# Replacements in a minibinder against ribosomal protein bS16

The target is bacterial small ribosomal subunit protein bS16.

Target sequence: MVKIRLARKGRTHYAQYRIVVSDSRRIPNSAALVQLGSYDPNANTCTINEEEALKWLLQGAIPSDSVKTLLSKQGIYKKFLDAKLAAKKANKEAK

Starting binder: SDEYLRGLSPSELAFVRNVTITAIENALRENGGRLSPARRRRVTRRAVRNHLEEVREMRAEQQ

Predicted structure:
């Protein structure tokens, strides 16, 4: 299963986080496939590559609850849901 | 009670707090700027629980 999760960046006590795509079937989970962005909880700043995030979400990647929260703030998760709904409607019409 | 917040690093505390606030803001935006007190409490409790679970998972990965 392909997941989108947060991974701790560096070894410092005031760590930042990478937003990464990983495959839970691979060992270990530290082997990220792609980095989509970063999150700094101290400054509460978040950067996400929207195009890449949408691509992975539409391919079935499952975001963790924290990643979903960050994606929703950026408006990316709504765009994903809208695109998913549009695809579902197209399938029905193409019957 | 803040029992499950005990032992978190400053970064982990900031993470849980700020992502929880973001979850509440998301819920407000999705509901036309309104949340009942009960709904706000439910969103808050679920966000804290889920984000704490993710902190624990990330700690386990580092060990």
């Amino acid at each position: 299963m392909v997941k989108i999760r947060l991974a701790r960046k560096g070894r410092t006590h005031y760590a930042q986080y990478r937003i990464v795509v990983s495959d839970s079937r691979r060992i270990p989970n530290s082997a990220a496939l792609v980095q989509l962005g970063s999150y700094d909880p101290n400054a509460n700043t978040c950067t996400i590559n929207e195009e890449e995030a949408l691509k992975w979400l539409l391919q079935g990647a499952i975001p963790s609850d924290s990643v979903k929260t960050l994606l929703s703030k950026q408006g990316i998760y709504k765009k994903f849901l809208d695109a998913k709904l549009a695809a579902k409607k197209a399938n029905k019409e193409a019957k | 009670s803040d029992e499950y917040l005990r032992g978190l690093s400053p970064s982990e505390l900031a993470f849980v707090r700020n992502v929880t606030i973001t979850a509440i803001e998301n819920a407000l935006r999705e509901n036309g700027g309104r949340l009942s007190p009960a709904r706000r409490r439910r969103v808050t409790r679920r966000a804290v629980r889920n984000h704490l679970e993710e902190v624990r998972e990330m700690r386990a990965e580092q060990q």

The binding outcomes here are judged from predicted structures, so both are computed, not measured.

## Trial 1: N18L

Q: Binder Asn18, in helix 2, hydrogen-bonds to the target's Pro41 backbone and touches its Asn44. What does leucine do here?

A: It is predicted to weaken binding, so the starting binder remains the working design. The binder shifts, bringing Leu18 against target Thr69, and binder Ser11 loses its hydrogen bonds. Leucine's side chain cannot hydrogen-bond, which probably removes an anchor.

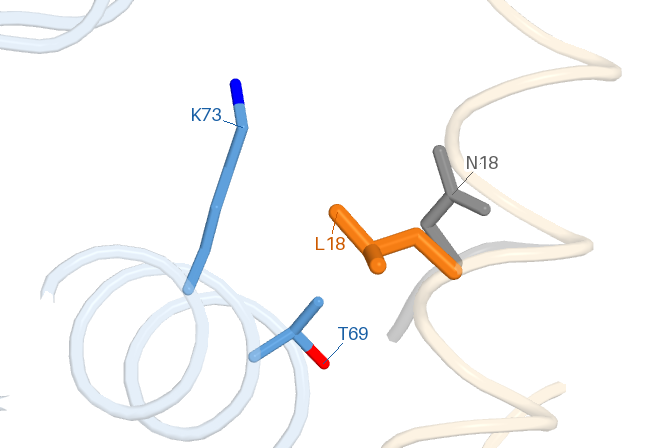
N18L with target Thr69 and Lys73, the old binder overlaid on the new pose (old side chain gray, new orange, target residues blue). Only one of the repeated predictions is pictured each time, with dashes for its possible hydrogen bonds; the discussion ignores those that don't recur across predictions.

## Trial 2: E54W

Q: Binder Glu54, in helix 3, hydrogen-bonds to target Ser64, Ser66 and the backbone of Asp65 and Ser66. How does tryptophan compare?

A: It is predicted to destabilize the complex greatly. No reliable placement emerges, probably because the bulky ring cannot reproduce the carboxylate's hydrogen bonds.

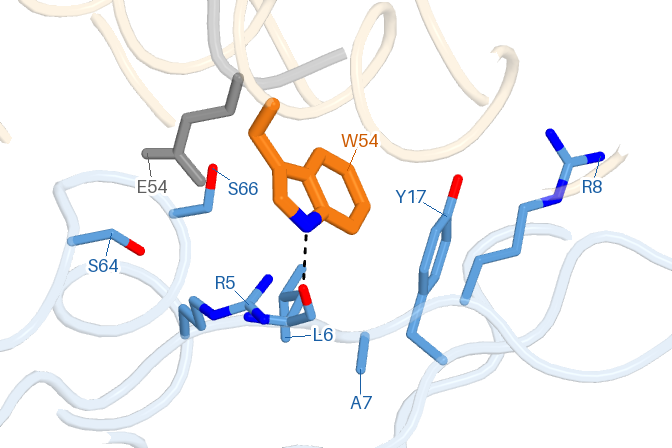
E54W with target Leu6, Tyr17, Ser64 and Ser66.

## Trial 3: N26D

Q: Binder Asn26, in helix 2, hydrogen-bonds to the target's Thr69 backbone and rests against its Ser72. What follows from aspartate?

A: The variant is less likely to bind, by the model. Asp26 forms a salt bridge with target Lys68, but the binder shifts and its Ser11 loses hydrogen bonds. An amide that can donate to backbone may matter more than the charge pair.

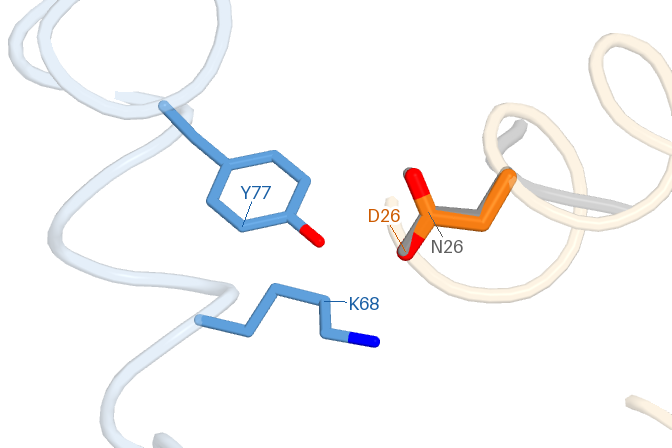
N26D with target Lys68 and Tyr77, the old binder overlaid on the new pose.

## Trial 4: M58W

Q: Binder Met58, in helix 3, lies against target Leu6 and Tyr17. What happens with tryptophan?

A: This replacement is predicted to impair binding. Trp58 meets target Arg8 instead, and binder Glu61 loses its salt bridge to target Arg5. Flexible methionine probably fits this hydrophobic patch better than a rigid ring.

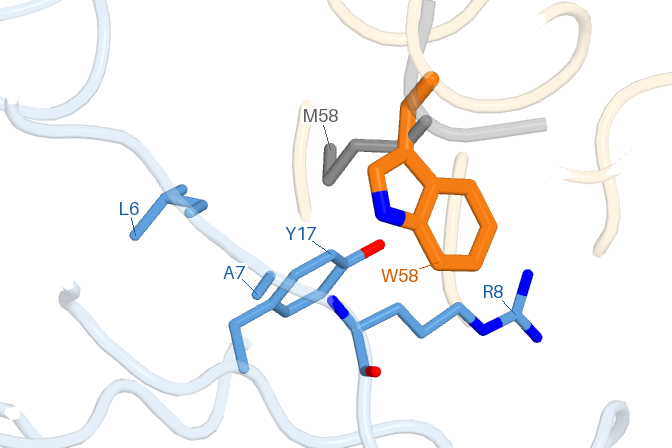
M58W with target Leu6, Ala7, Arg8 and Tyr17.

## Trial 5: R29L, N50Q, E61M

Q: Binder Arg29, in helix 2, hydrogen-bonds to the target's Ser72 backbone. In helix 3, Asn50 hydrogen-bonds to target Asp65, and Glu61 pairs with target Arg5. What do leucine, glutamine and methionine bring?

A: Together they are predicted to weaken binding. Leu29 makes no lasting contact, Gln50 touches target Asp65, and Met61 touches target Arg5 and Asn29. Lost polar interactions may explain this, though no single replacement can be blamed.

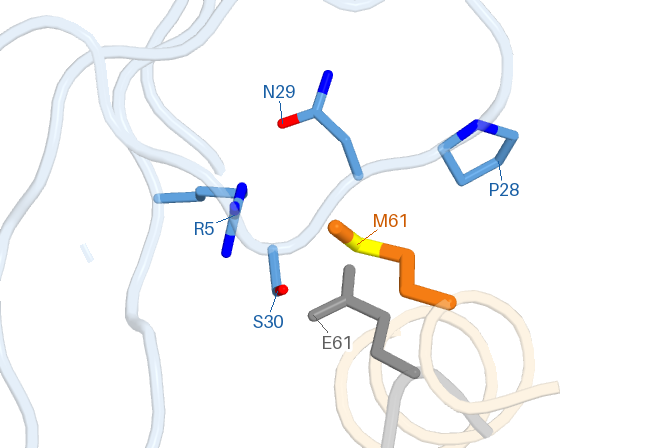
E61M with target Arg5 and Asn29.

## Trial 6: E61R

Q: What if binder Glu61, the partner of target Arg5, becomes arginine?

A: Predicted binding is about the same, and Glu61 stays. Arg61 lies against target Arg5 despite their like charges, suggesting that the salt bridge contributes little.

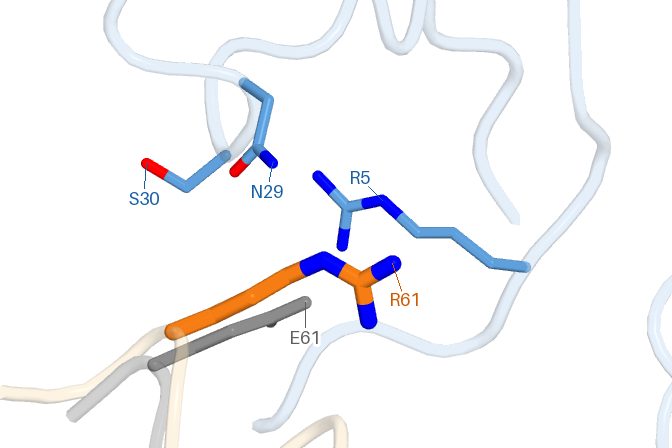
E61R with target Arg5, Asn29 and Ser30.

## Trial 7: F15K, N50V

Q: Binder Phe15, in helix 2, sits among target Leu6, Tyr17, Tyr39, Pro41 and Ser66, while binder Asn50 bonds to target Asp65. How do lysine and valine fare?

A: The pair is predicted to impair binding severely, and the model cannot place the binder with confidence. A charge in phenylalanine's largely hydrophobic site is a plausible cause, but Val50 may contribute.

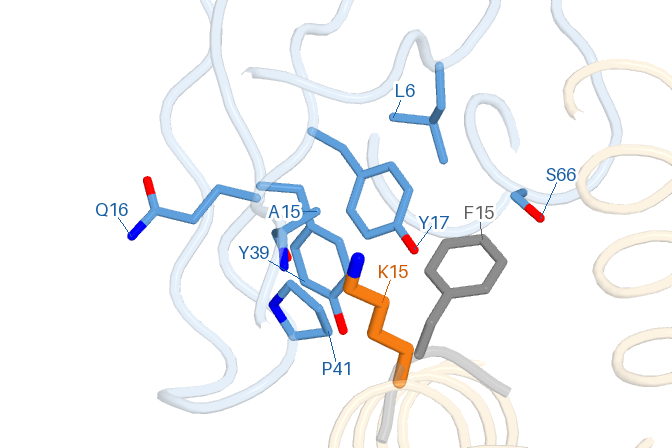
F15K overlaid on the earlier pose, with target Leu6, Tyr17 and Tyr39.

## Trial 8: A14Q, N26T

Q: In helix 2, binder Ala14 touches target Pro41, and binder Asn26 bonds to the target's Thr69 backbone. What comes of glutamine and threonine?

A: By the model, this variant is far less likely to bind. Gln14 only grazes target Pro41, Thr26 has no stable partner, and binder Val19 leaves target Tyr39 and Ser66. Threonine may be too short to reach the backbone, though its effect is not isolated.

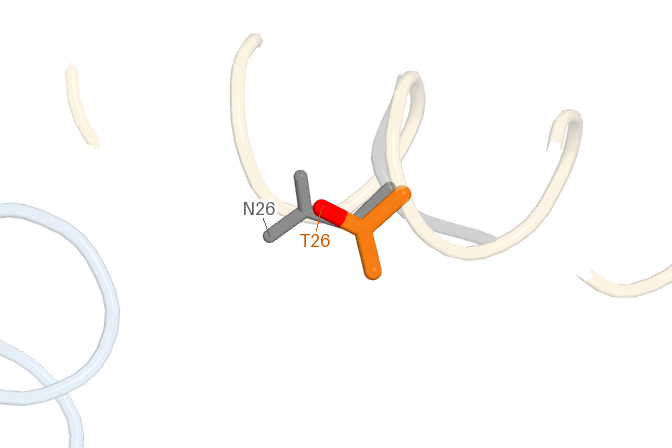
N26T, the old binder overlaid on the new pose, with no target residue near enough to draw.

## Trial 9: E12S, E54N

Q: Binder Glu12, in helix 2, brushes target Arg8 and Tyr17, while binder Glu54 bonds to target Ser64 through Ser66. What do serine and asparagine do?

A: They are predicted to destabilize the complex greatly, leaving its arrangement uncertain. As in trial 2, losing Glu54's hydrogen bonds is a likely reason, although Ser12 could also matter.

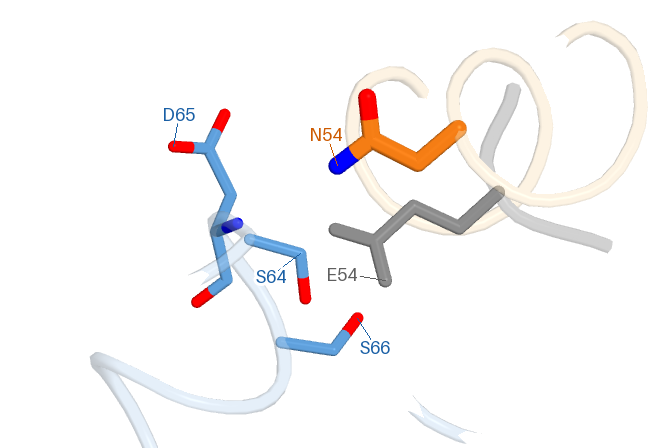
E54N overlaid on the earlier pose, with target Ser64, Asp65 and Ser66.

## Trial 10: T22I

Q: Binder Thr22, in helix 2, contacts target Thr69 and Lys73. What does isoleucine change?

A: Predicted binding is essentially unchanged, and the working design keeps threonine. Ile22 touches the same residues, so the hydroxyl seems dispensable.

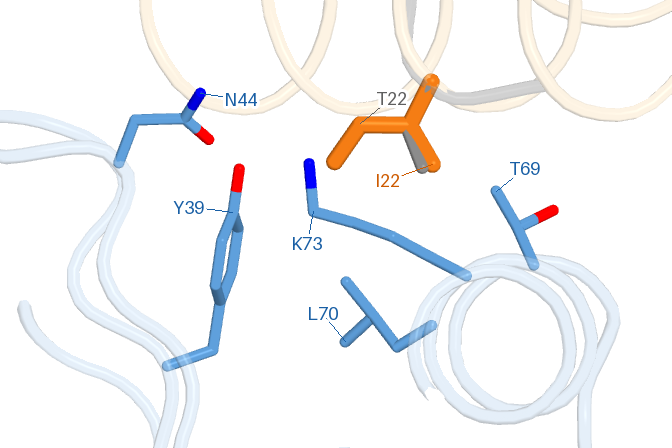
T22I with target Tyr39, Thr69 and Lys73.

## Trial 11: F15Y, V19Y, N26M

Q: Along binder helix 2, Phe15 occupies the target's Leu6 and Tyr17 patch, Val19 touches target Tyr39, Ser66 and Thr69, and Asn26 bonds to target backbone. What about two tyrosines and a methionine?

A: They are predicted to weaken binding sharply, and no dependable pose results. Crowding by the tyrosines or loss of Asn26's hydrogen bond could be responsible.

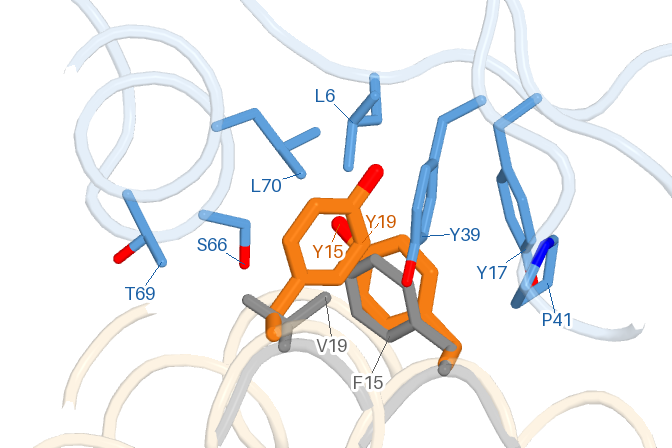
V19Y and F15Y overlaid on the earlier pose, with target Leu6, Tyr17, Tyr39 and Thr69.

## Trial 12: A14V, F15K, Q62K

Q: Binder Ala14 touches target Pro41, binder Phe15 fills the hydrophobic patch, and Gln62, in binder helix 3, meets target Arg8. How do valine and two lysines compare?

A: Binding becomes much less likely, by the model, which finds no convincing placement. Both variants carrying Lys15 fare this way, casting suspicion on that charge without isolating it.

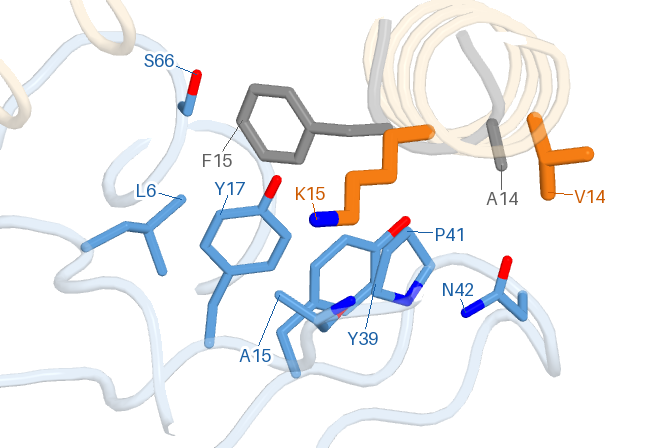
F15K and A14V overlaid on the earlier pose, with target Leu6, Tyr17 and Pro41.

## Trial 13: S11D, H51N, E61D

Q: Binder Ser11, in helix 2, hydrogen-bonds to the backbone of target His13 and Ala15. In helix 3, His51 touches target Asp65 and bonds to Ser66, and binder Glu61 pairs with target Arg5. What follows from aspartate, asparagine and aspartate?

A: They are predicted to strengthen binding, and all three enter the working design. Asp11 forms a salt bridge with target Arg8 and a hydrogen bond to target Asn42. Asn51 only skims target Ser66, while Asp61 keeps the Arg5 bridge. The new charge pair may drive the gain, but the replacements are tested only together.

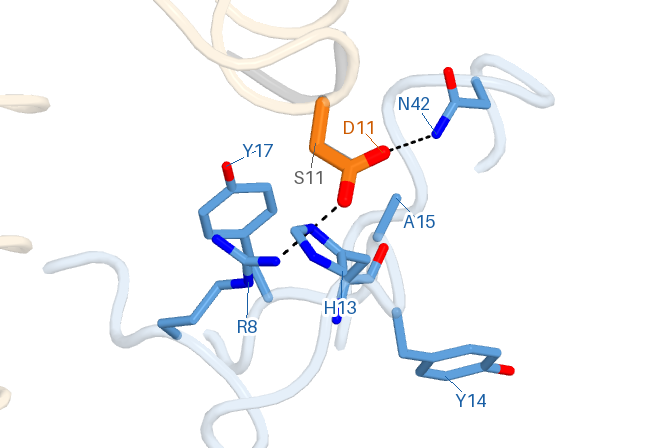
S11D with target Arg8, His13, Ala15 and Asn42.

## Trial 14: Q62E

Q: Binder Gln62 rests against target Arg8. What does glutamate do?

A: The predicted stability of the complex hardly moves, so Gln62 stays. Glu62 touches target Arg8 without forming a salt bridge, which may be why its charge adds little.

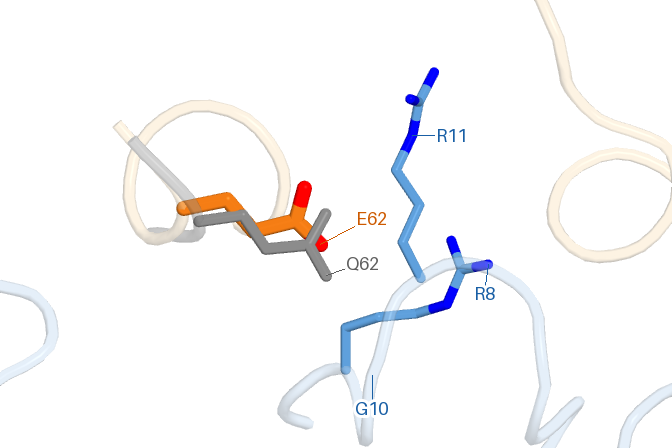
Q62E with target Arg8, Gly10 and Arg11.

## Trial 15: T22I

Q: Binder Thr22 still contacts target Thr69 and Lys73. How does isoleucine fare in the present working design?

A: Now it is predicted to improve binding, and it is kept. Ile22 also reaches target Tyr39, and binder Glu54 gains a hydrogen bond to the target's Leu6 backbone, though binder Ala14 and Asn18 lose some packing. The trial 13 replacements may seat the binder so that isoleucine can reach the aromatic ring.

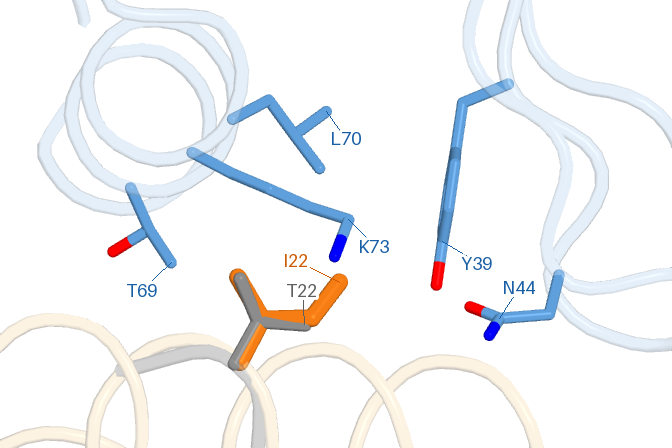
T22I with target Tyr39, Thr69 and Lys73.

## Trial 16: A14R, N50G

Q: Binder Ala14 now only grazes target Pro41 and Asn42, and binder Asn50 lies against target Asp65. What do arginine and glycine bring?

A: They are predicted to stabilize the complex, and both are kept. Arg14 rests on target Pro41, Gly50 makes little contact, and binder Asp11 gains a hydrogen bond to the target's His13 backbone. Arginine's longer chain may help hold the Pro41 loop, although glycine's share is unknown.

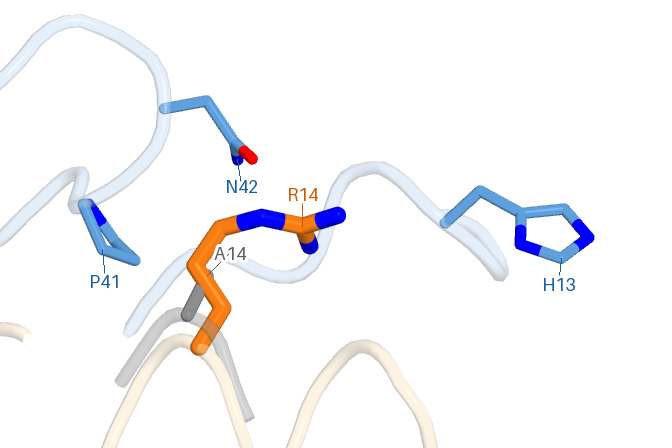
A14R with target His13, Pro41 and Asn42.

## The final design

The best design carries S11D, A14R, T22I, N50G, H51N and E61D and, by the model, is far more likely to bind than the start.

Final binder: SDEYLRGLSPDELRFVRNVTIIAIENALRENGGRLSPARRRRVTRRAVRGNLEEVREMRADQQ

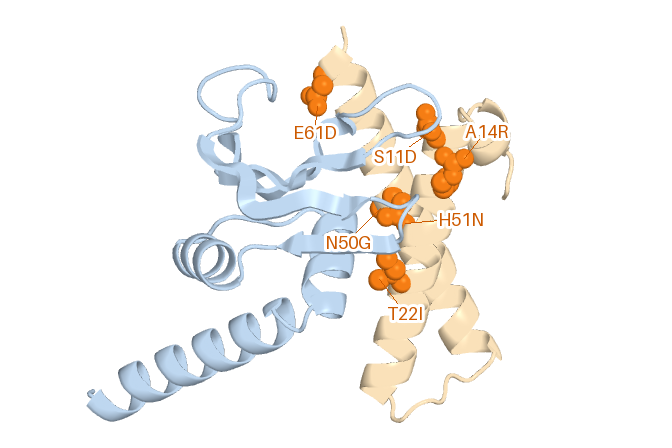
The final complex, target pale blue and binder pale orange, with side chains that differ from the start as orange spheres.

## What this target wants

The predictions favor a hydrophobic center: binder Phe15 and Met58 against target Leu6 and Tyr17, and binder Val19 and Ile22 against target Tyr39 and Thr69. Isoleucine's benefit depends on the rest of the design.

Around that center they favor hydrogen bonds, with amides at binder positions 18 and 26 reaching target backbone, and glutamate at 54 reaching target Ser64 and Ser66. Aspartate at 11, facing target Arg8, and arginine at 14, over target Pro41, belong to favored combinations. Charge at binder positions 61 and 62 appears to matter little.

They disfavor tryptophan at 54 or 58, giving up the amides at 18 and 26, and combinations that put lysine at 15 or tyrosines at 15 and 19.